# Editing a minibinder against a bacterial isochorismatase family protein

Target sequence: MSRTALLVIDVQNDYFPQGKMALFGAEQALKHINRLEADFIKNAQPIIYIQHSAKQAQATFFEEGTEGAELHAGLQINQDPIIIEKHYPNSFFETNLKQVLDQLKVERLVISGMMTHMCVDATSRAAAELD

Starting minibinder, 83 residues: GDLAYRFTVNGETLEIPVRDVLLLVMEVGPRRRDPDGERIYELRMRFRLADGSRVDVVAIARDSDFRDEDFNFENARLERVER

Predicted complex (target, then binder):
Amino acid sequence: MSRTALLVIDVQNDYFPQGKMALFGAEQALKHINRLEADFIKNAQPIIYIQHSAKQAQATFFEEGTEGAELHAGLQINQDPIIIEKHYPNSFFETNLKQVLDQLKVERLVISGMMTHMCVDATSRAAAELD
Amino acid sequence: GDLAYRFTVNGETLEIPVRDVLLLVMEVGPRRRDPDGERIYELRMRFRLADGSRVDVVAIARDSDFRDEDFNFENARLERVER
Repeated sequence: MSRTALLVIDVQNDYFPQGKMALFGAEQALKHINRLEADFIKNAQPIIYIQHSAKQAQATFFEEGTEGAELHAGLQINQDPIIIEKHYPNSFFETNLKQVLDQLKVERLVISGMMTHMCVDATSRAAAELD
Repeated sequence: GDLAYRFTVNGETLEIPVRDVLLLVMEVGPRRRDPDGERIYELRMRFRLADGSRVDVVAIARDSDFRDEDFNFENARLERVER
């Protein structure tokens, strides 16, 4: 049986209205992400949340320890979530994402989240790591 | 220029500006090697655009395609266009 994981990247408060880097349509994008979440929950497939924290002091957005860096409350996060913190655009760089995917025996990766070009970077690395 | 996803489909360019993209869902296919030994993989990209339209593109991606913020996929096909 093929195991598929959903990777939800950087759905955090600074990308939403009143955040430091608000994106056009963030709330509408969240609705679509919620449908992906519901599908994966229904099919008992794992969901992994990537949370970006900027290490640099006085970062423009996603500053470590701020409300802006918190995962958005509209995510359908269950009681025992898999959350991976990253500090660079590539979600695999200096994180345990590969180890988590290996432990879950993930064979396919469905990637969504914010901002769209960051998802492309993560996807390139995911393809290499899932070999 | 503006940041965009650019695909070559049957010799013609399809351009999707990042500013038009509400959501992108990507499925990463099995990795294989081309005749020159480079790692390639099928990448299915499902765009939901701000105007409500959907565009699904399947591209053959190379690791080198992700070196810059420009996203150019020279070997692609359209799978869905819905307005």

The site on this isochorismatase family protein centres on a strand, R108 to G113, flanked by helical surfaces. In the starting design, the binder's third strand pairs with it through backbone hydrogen bonds from L24, M26 and V28 to target S112, I111 and L109, respectively. Binder L22, L23 and V25 lie against the target helix bearing Q28, A29, H32, I33 and L36. Binder Y5, Y41, F66 and F71 cover a second target surface, from T116 to A127.

All structures and effects on binding are computed rather than measured, and may be mistaken. Each round edits the binder, starting from the best design so far, and is judged against that design.

## The paired strand and its surroundings

Round 1 combines Y5Q, V25I, M26Q and R31Q, and predicted binding is far weaker. Before the edits, binder Y5 hydrogen-bonds to target T116, Y5 and M26 both meet target V120, V25 contacts target L36, and R31 forms a salt bridge with target D131. The edited binder cannot be placed reliably, so its contacts are unknown. Replacing two large packing side chains with polar glutamine plausibly undermines the interface, but no single edit can be blamed. The set is dropped.

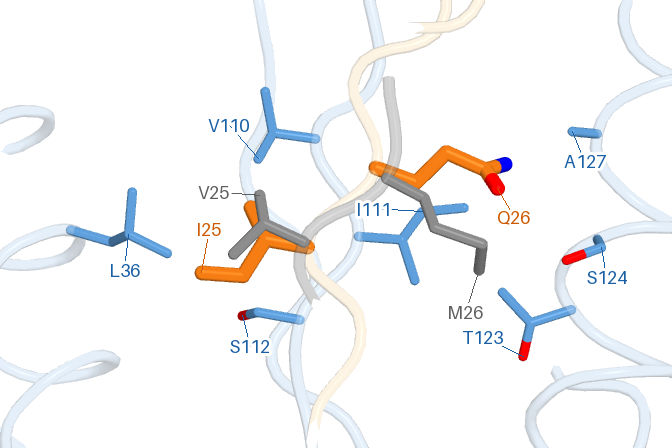
Binder edits M26Q and V25I, with old side chains in gray and new ones in orange, near target L36, I111, S112 and T123 in blue. The close-ups each come from a single predicted structure, whose polar contacts are dashed; the description keeps to bonds found in a majority of the models.

Round 2 makes G29P at the end of the third strand, leaving predicted binding about the same. Glycine has no steady target contact, while proline grazes target E107 and R108. Binder P30 gains contact with target E107, and F66 with target A128 and E129, but M26 loses target V120. These shifts may offset one another, and the starting design stays.

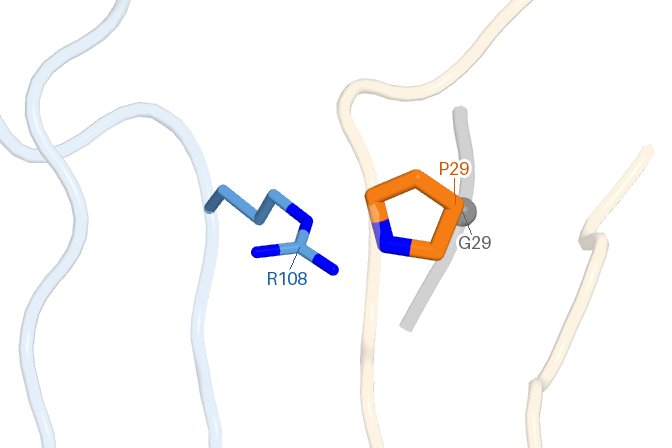
Binder edit G29P beside target R108.

In round 3, L3R, P30L, Y41F and R48F together are predicted to boost binding. In the binder's fourth strand, F48 rests on target H32 as arginine did, but no longer puts a positive charge near target R35, and F41 meets target A128 where tyrosine met A127. In the loops, R3 makes less contact with target H117 than leucine did, and L30 just reaches target R108. Binder R39 gains hydrogen bonds to the target backbone at E129 and L130, while R31 loses its salt bridge. Relief of charge repulsion is a reasonable explanation, although this round cannot separate the edits. All four are carried forward.

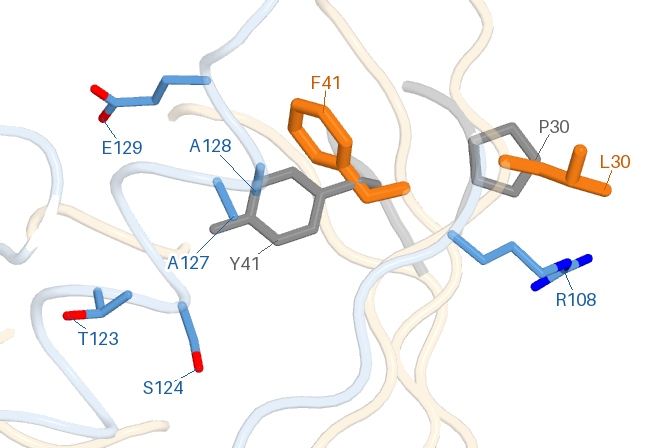
Binder edits Y41F and P30L near target R108, S124, A127 and A128.

## The binder helix and the loop after it

Round 4 reverses a charge in the binder helix with R67D, and the predicted effect is neutral. Arginine only brushes target R125, and aspartate makes no lasting contact. An acid near a target arginine might seem attractive, but no steady salt bridge forms. The edit is not kept.

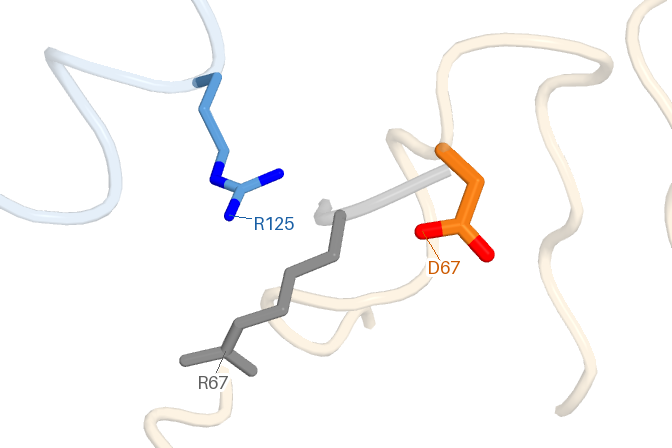
Binder edit R67D near target R125.

N72S, in round 5, leaves the prediction essentially unchanged. Neither side chain at this loop position holds a target contact. Elsewhere, binder L30 gains a backbone hydrogen bond with target E107, while R31 and R39 lose hydrogen bonds to target L130 and E129, respectively. The rim seems to exchange contacts without net benefit, and N72 stays.

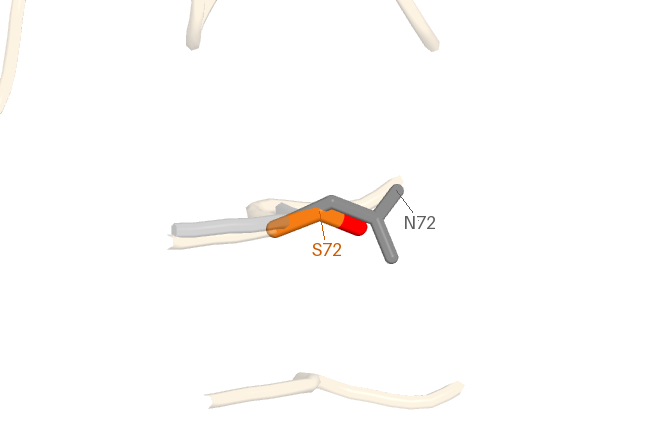
Binder edit N72S, with no target residue close enough to be drawn.

## Side chains of the paired strand

Round 6 introduces L24F, which is level with the best design so far by the score. Phenylalanine keeps the backbone hydrogen bond to target S112 and the packing against T116, and also reaches target V120. However, binder Y5 loses its packing against target D121, and V28 against target A127. The larger hydrophobic side chain appears to fit without adding anything overall, so L24 is retained.

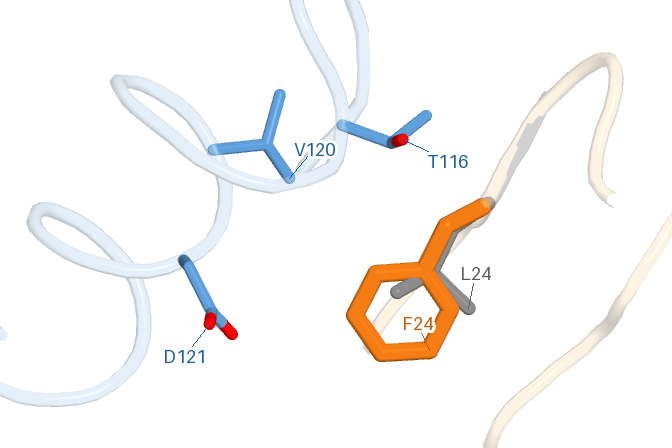
Binder edit L24F with target T116, V120 and D121.

The edit in round 7, E27P, is predicted to diminish binding. Glutamate forms a salt bridge with target R108 and lies against V110, whereas proline only skims target R108 to V110. The hydrogen bond from binder L24 to target S112 also disappears. Proline lacks an amide hydrogen and restricts the backbone, so it probably distorts the middle of the paired strand as well as removing the charge. It is discarded.

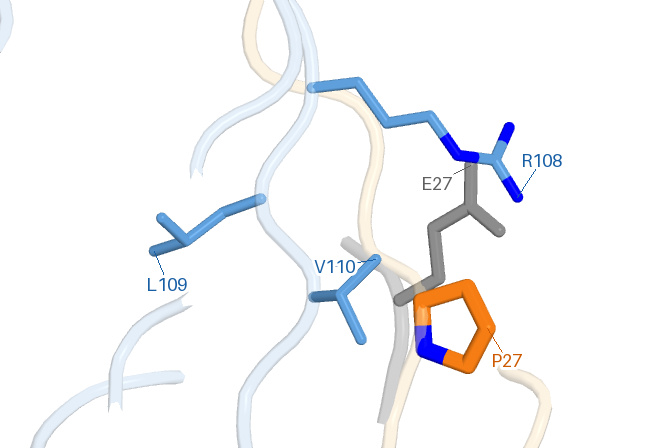
Binder edit E27P across from target R108, L109 and V110.

## Loops at the rim

Round 8 makes R31V, with little change in predicted binding. Arginine contacts target L130 and hydrogen-bonds to its backbone, while valine makes no steady contact. That interaction appears dispensable, perhaps because water competes well for hydrogen bonds at the edge of an interface. R31 remains.

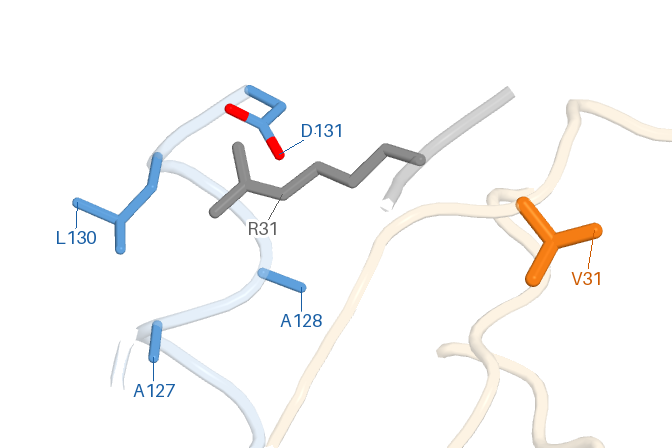
Binder edit R31V near target A127, A128, L130 and D131.

With A50K in round 9, predicted binding is stronger. Alanine in this binder loop hardly reaches target F24, but lysine packs against it. The gain probably comes from reach, since lysine has a long hydrocarbon stem that can lie along an aromatic ring while its charged tip stays solvated. K50 joins the best design so far.

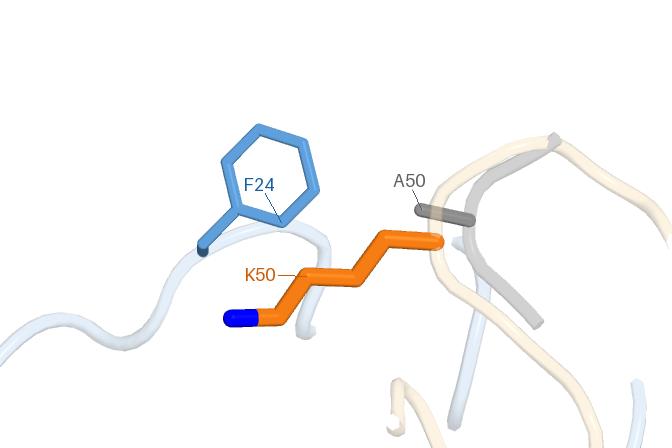
Binder edit A50K beside target F24.

Round 10 tests D36R, and the predicted effect is negligible. Neither aspartate nor arginine in this loop engages the target consistently, which likely explains why even a charge reversal makes little difference. The edit is set aside.

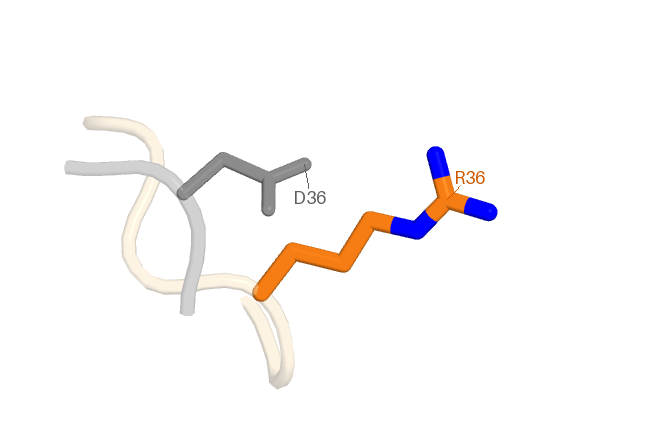
Binder edit D36R, with the old binder laid onto the new pose and no target residue near enough to be drawn.

## The target helix around H32 and nearby edges

Round 11 combines L22Q, L23I, L30F and D68I, and the result is far inferior by the score. Binder Q22 keeps target Q28 and A29 but loses G25, and I23 keeps target H32 and I33 but loses A29 and G113. F30 gives up light contacts with target E107 and R108, and I68 lacks the backbone hydrogen bond that D68 makes to target R125. The unedited binder L24 and V25 also lose their hold on target S112. This suggests that the start of the paired strand is unseated, though the share of each edit is unknown. None is kept.

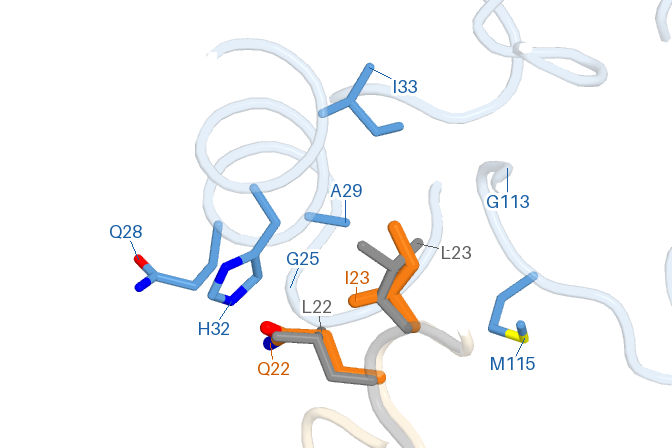
Binder edits L23I and L22Q among target G25, Q28, A29, H32, I33 and G113.

For F48K, in round 12, the predicted effect is negative. Lysine still lies against target H32, but binder L23 loses target A29 and G113, and F66 loses its backbone hydrogen bond to target R125. Like the original arginine, lysine may be repelled by target R35, while a neutral ring may suit the histidine better. This supports a contribution from R48F in round 3 without proving it. F48 stays.

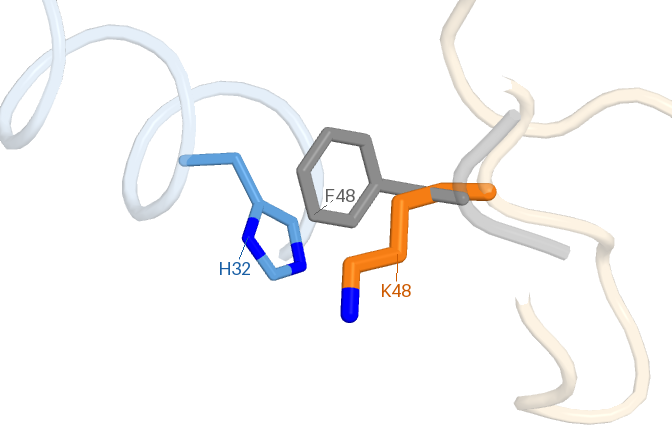
Binder edit F48K against target H32.

Round 13 brings L30F, R46I, K50L and R67M, and predicted binding holds steady. The old residues at binder positions 30, 46 and 67 make only glancing contacts, which shrink or vanish. L50 still packs against target F24, consistent with reach mattering more than charge there. Binder M26 gains target V120 and T123, while Y5 loses a hydrogen bond to target D121, so opposing effects could be hidden. The set is not adopted.

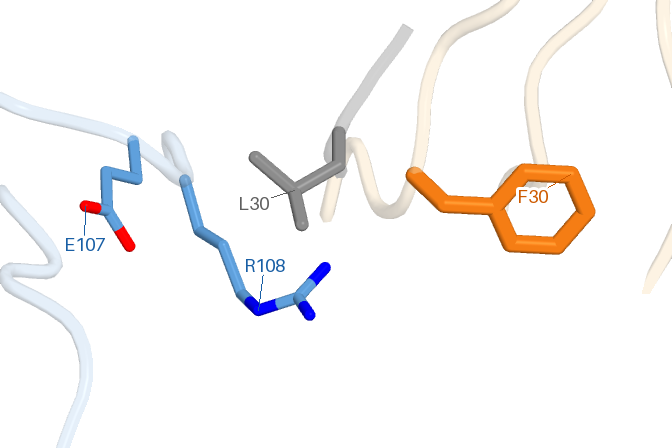
Binder edit L30F near target E107 and R108.

In round 14, L22V, L23M, F48K and E69Q are predicted to diminish binding greatly. Binder V22 meets target F24 and Q28 but no longer G25 or A29, and M23 keeps its helix contacts while exchanging target G113 for S112. K48 only grazes target Q28 and H32, and Q69 loses a faint contact with target R125. Binder L24 again loses its hydrogen bond to target S112. F48K is unfavorable alone, and the larger drop here suggests an added cost from the other edits, plausibly the leucine replacements. All four are dropped.

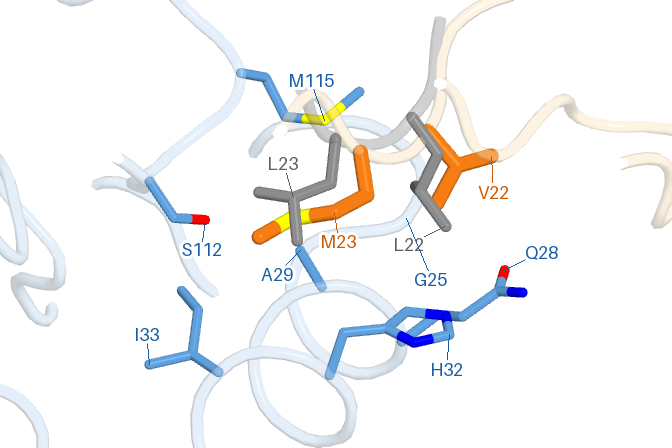
Binder edits L23M and L22V among target G25, Q28, A29, H32, I33 and S112.

## The strand pairing from target E107 to I111

Round 15 applies G29P to the best design so far, and the result is superior by the score. Proline, like glycine, only brushes target E107 and R108. Binder V28 gains contact with target A128, while R39 loses contacts with target A128 and E129. These contacts do not clearly explain the gain. Proline may steady the end of the strand, and its neighbor is now L30 instead of P30, which could account for the difference from round 2. The edit is carried forward.

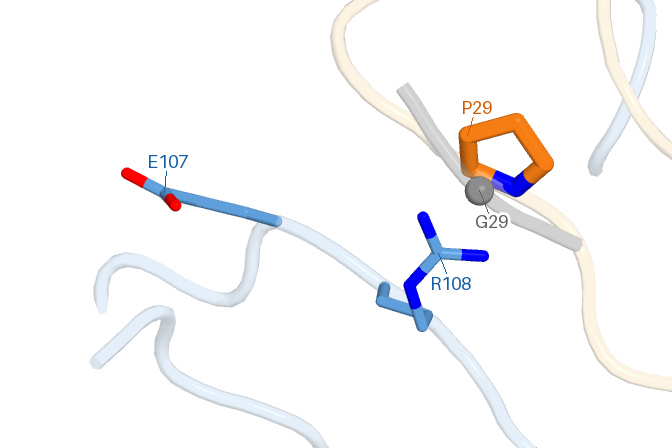
Binder edit G29P beside target E107 and R108.

Round 16 makes M26L, and the prediction scarcely moves. Both residues form the backbone hydrogen bond with target I111 and rest against target S124, although binder V28 loses target A127. Leucine seems an adequate hydrophobic substitute with no advantage, so M26 remains.

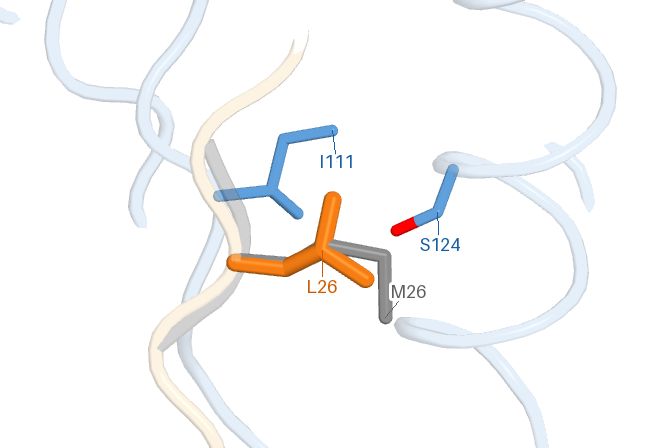
Binder edit M26L with target I111 and S124.

## The whole interface

The best design overall comes from round 15 and carries L3R, G29P, P30L, Y41F, R48F and A50K. Its predicted binding is far stronger than that of the starting design, and its interface is modelled with confidence.

Final minibinder: GDRAYRFTVNGETLEIPVRDVLLLVMEVPLRRRDPDGERIFELRMRFFLKDGSRVDVVAIARDSDFRDEDFNFENARLERVER

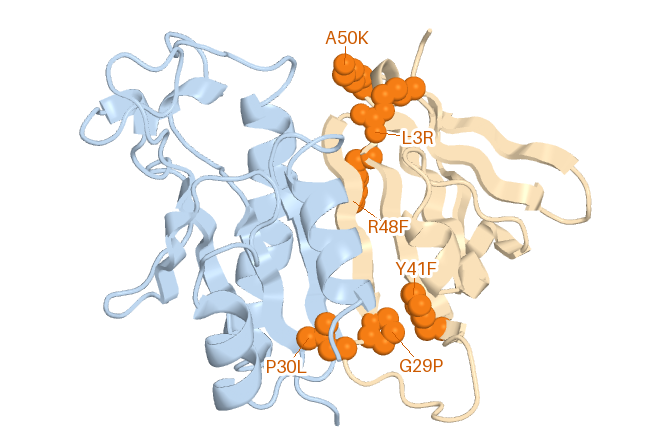
The final complex, with the target in pale blue, the binder in pale orange and side chains that differ from the start as orange spheres.

The predictions favor a binder that pairs its backbone with the target strand, through L24, M26, V28 and L30 to target S112, I111, L109 and E107. Hydrophobic side chains support this pairing. Leucines at binder positions 22 and 23 cover the target helix around A29 and H32, while position 24 accepts leucine or phenylalanine and position 26 methionine or leucine. Aromatic binder residues Y5, F41, F66 and F71 cover the target surface from T116 to A128.

Around this core, the predictions favor phenylalanine at binder position 48 against target H32, a side chain at 50 long enough to reach target F24, and proline at 29 in the context of the other retained edits. They disfavor proline within the strand at 27, a positive charge at 48, and the combined edits that replace both L22 and L23 or put glutamine at 5 and 26. Single edits at the peripheral binder positions 31, 36, 67 and 72 bring no predicted benefit.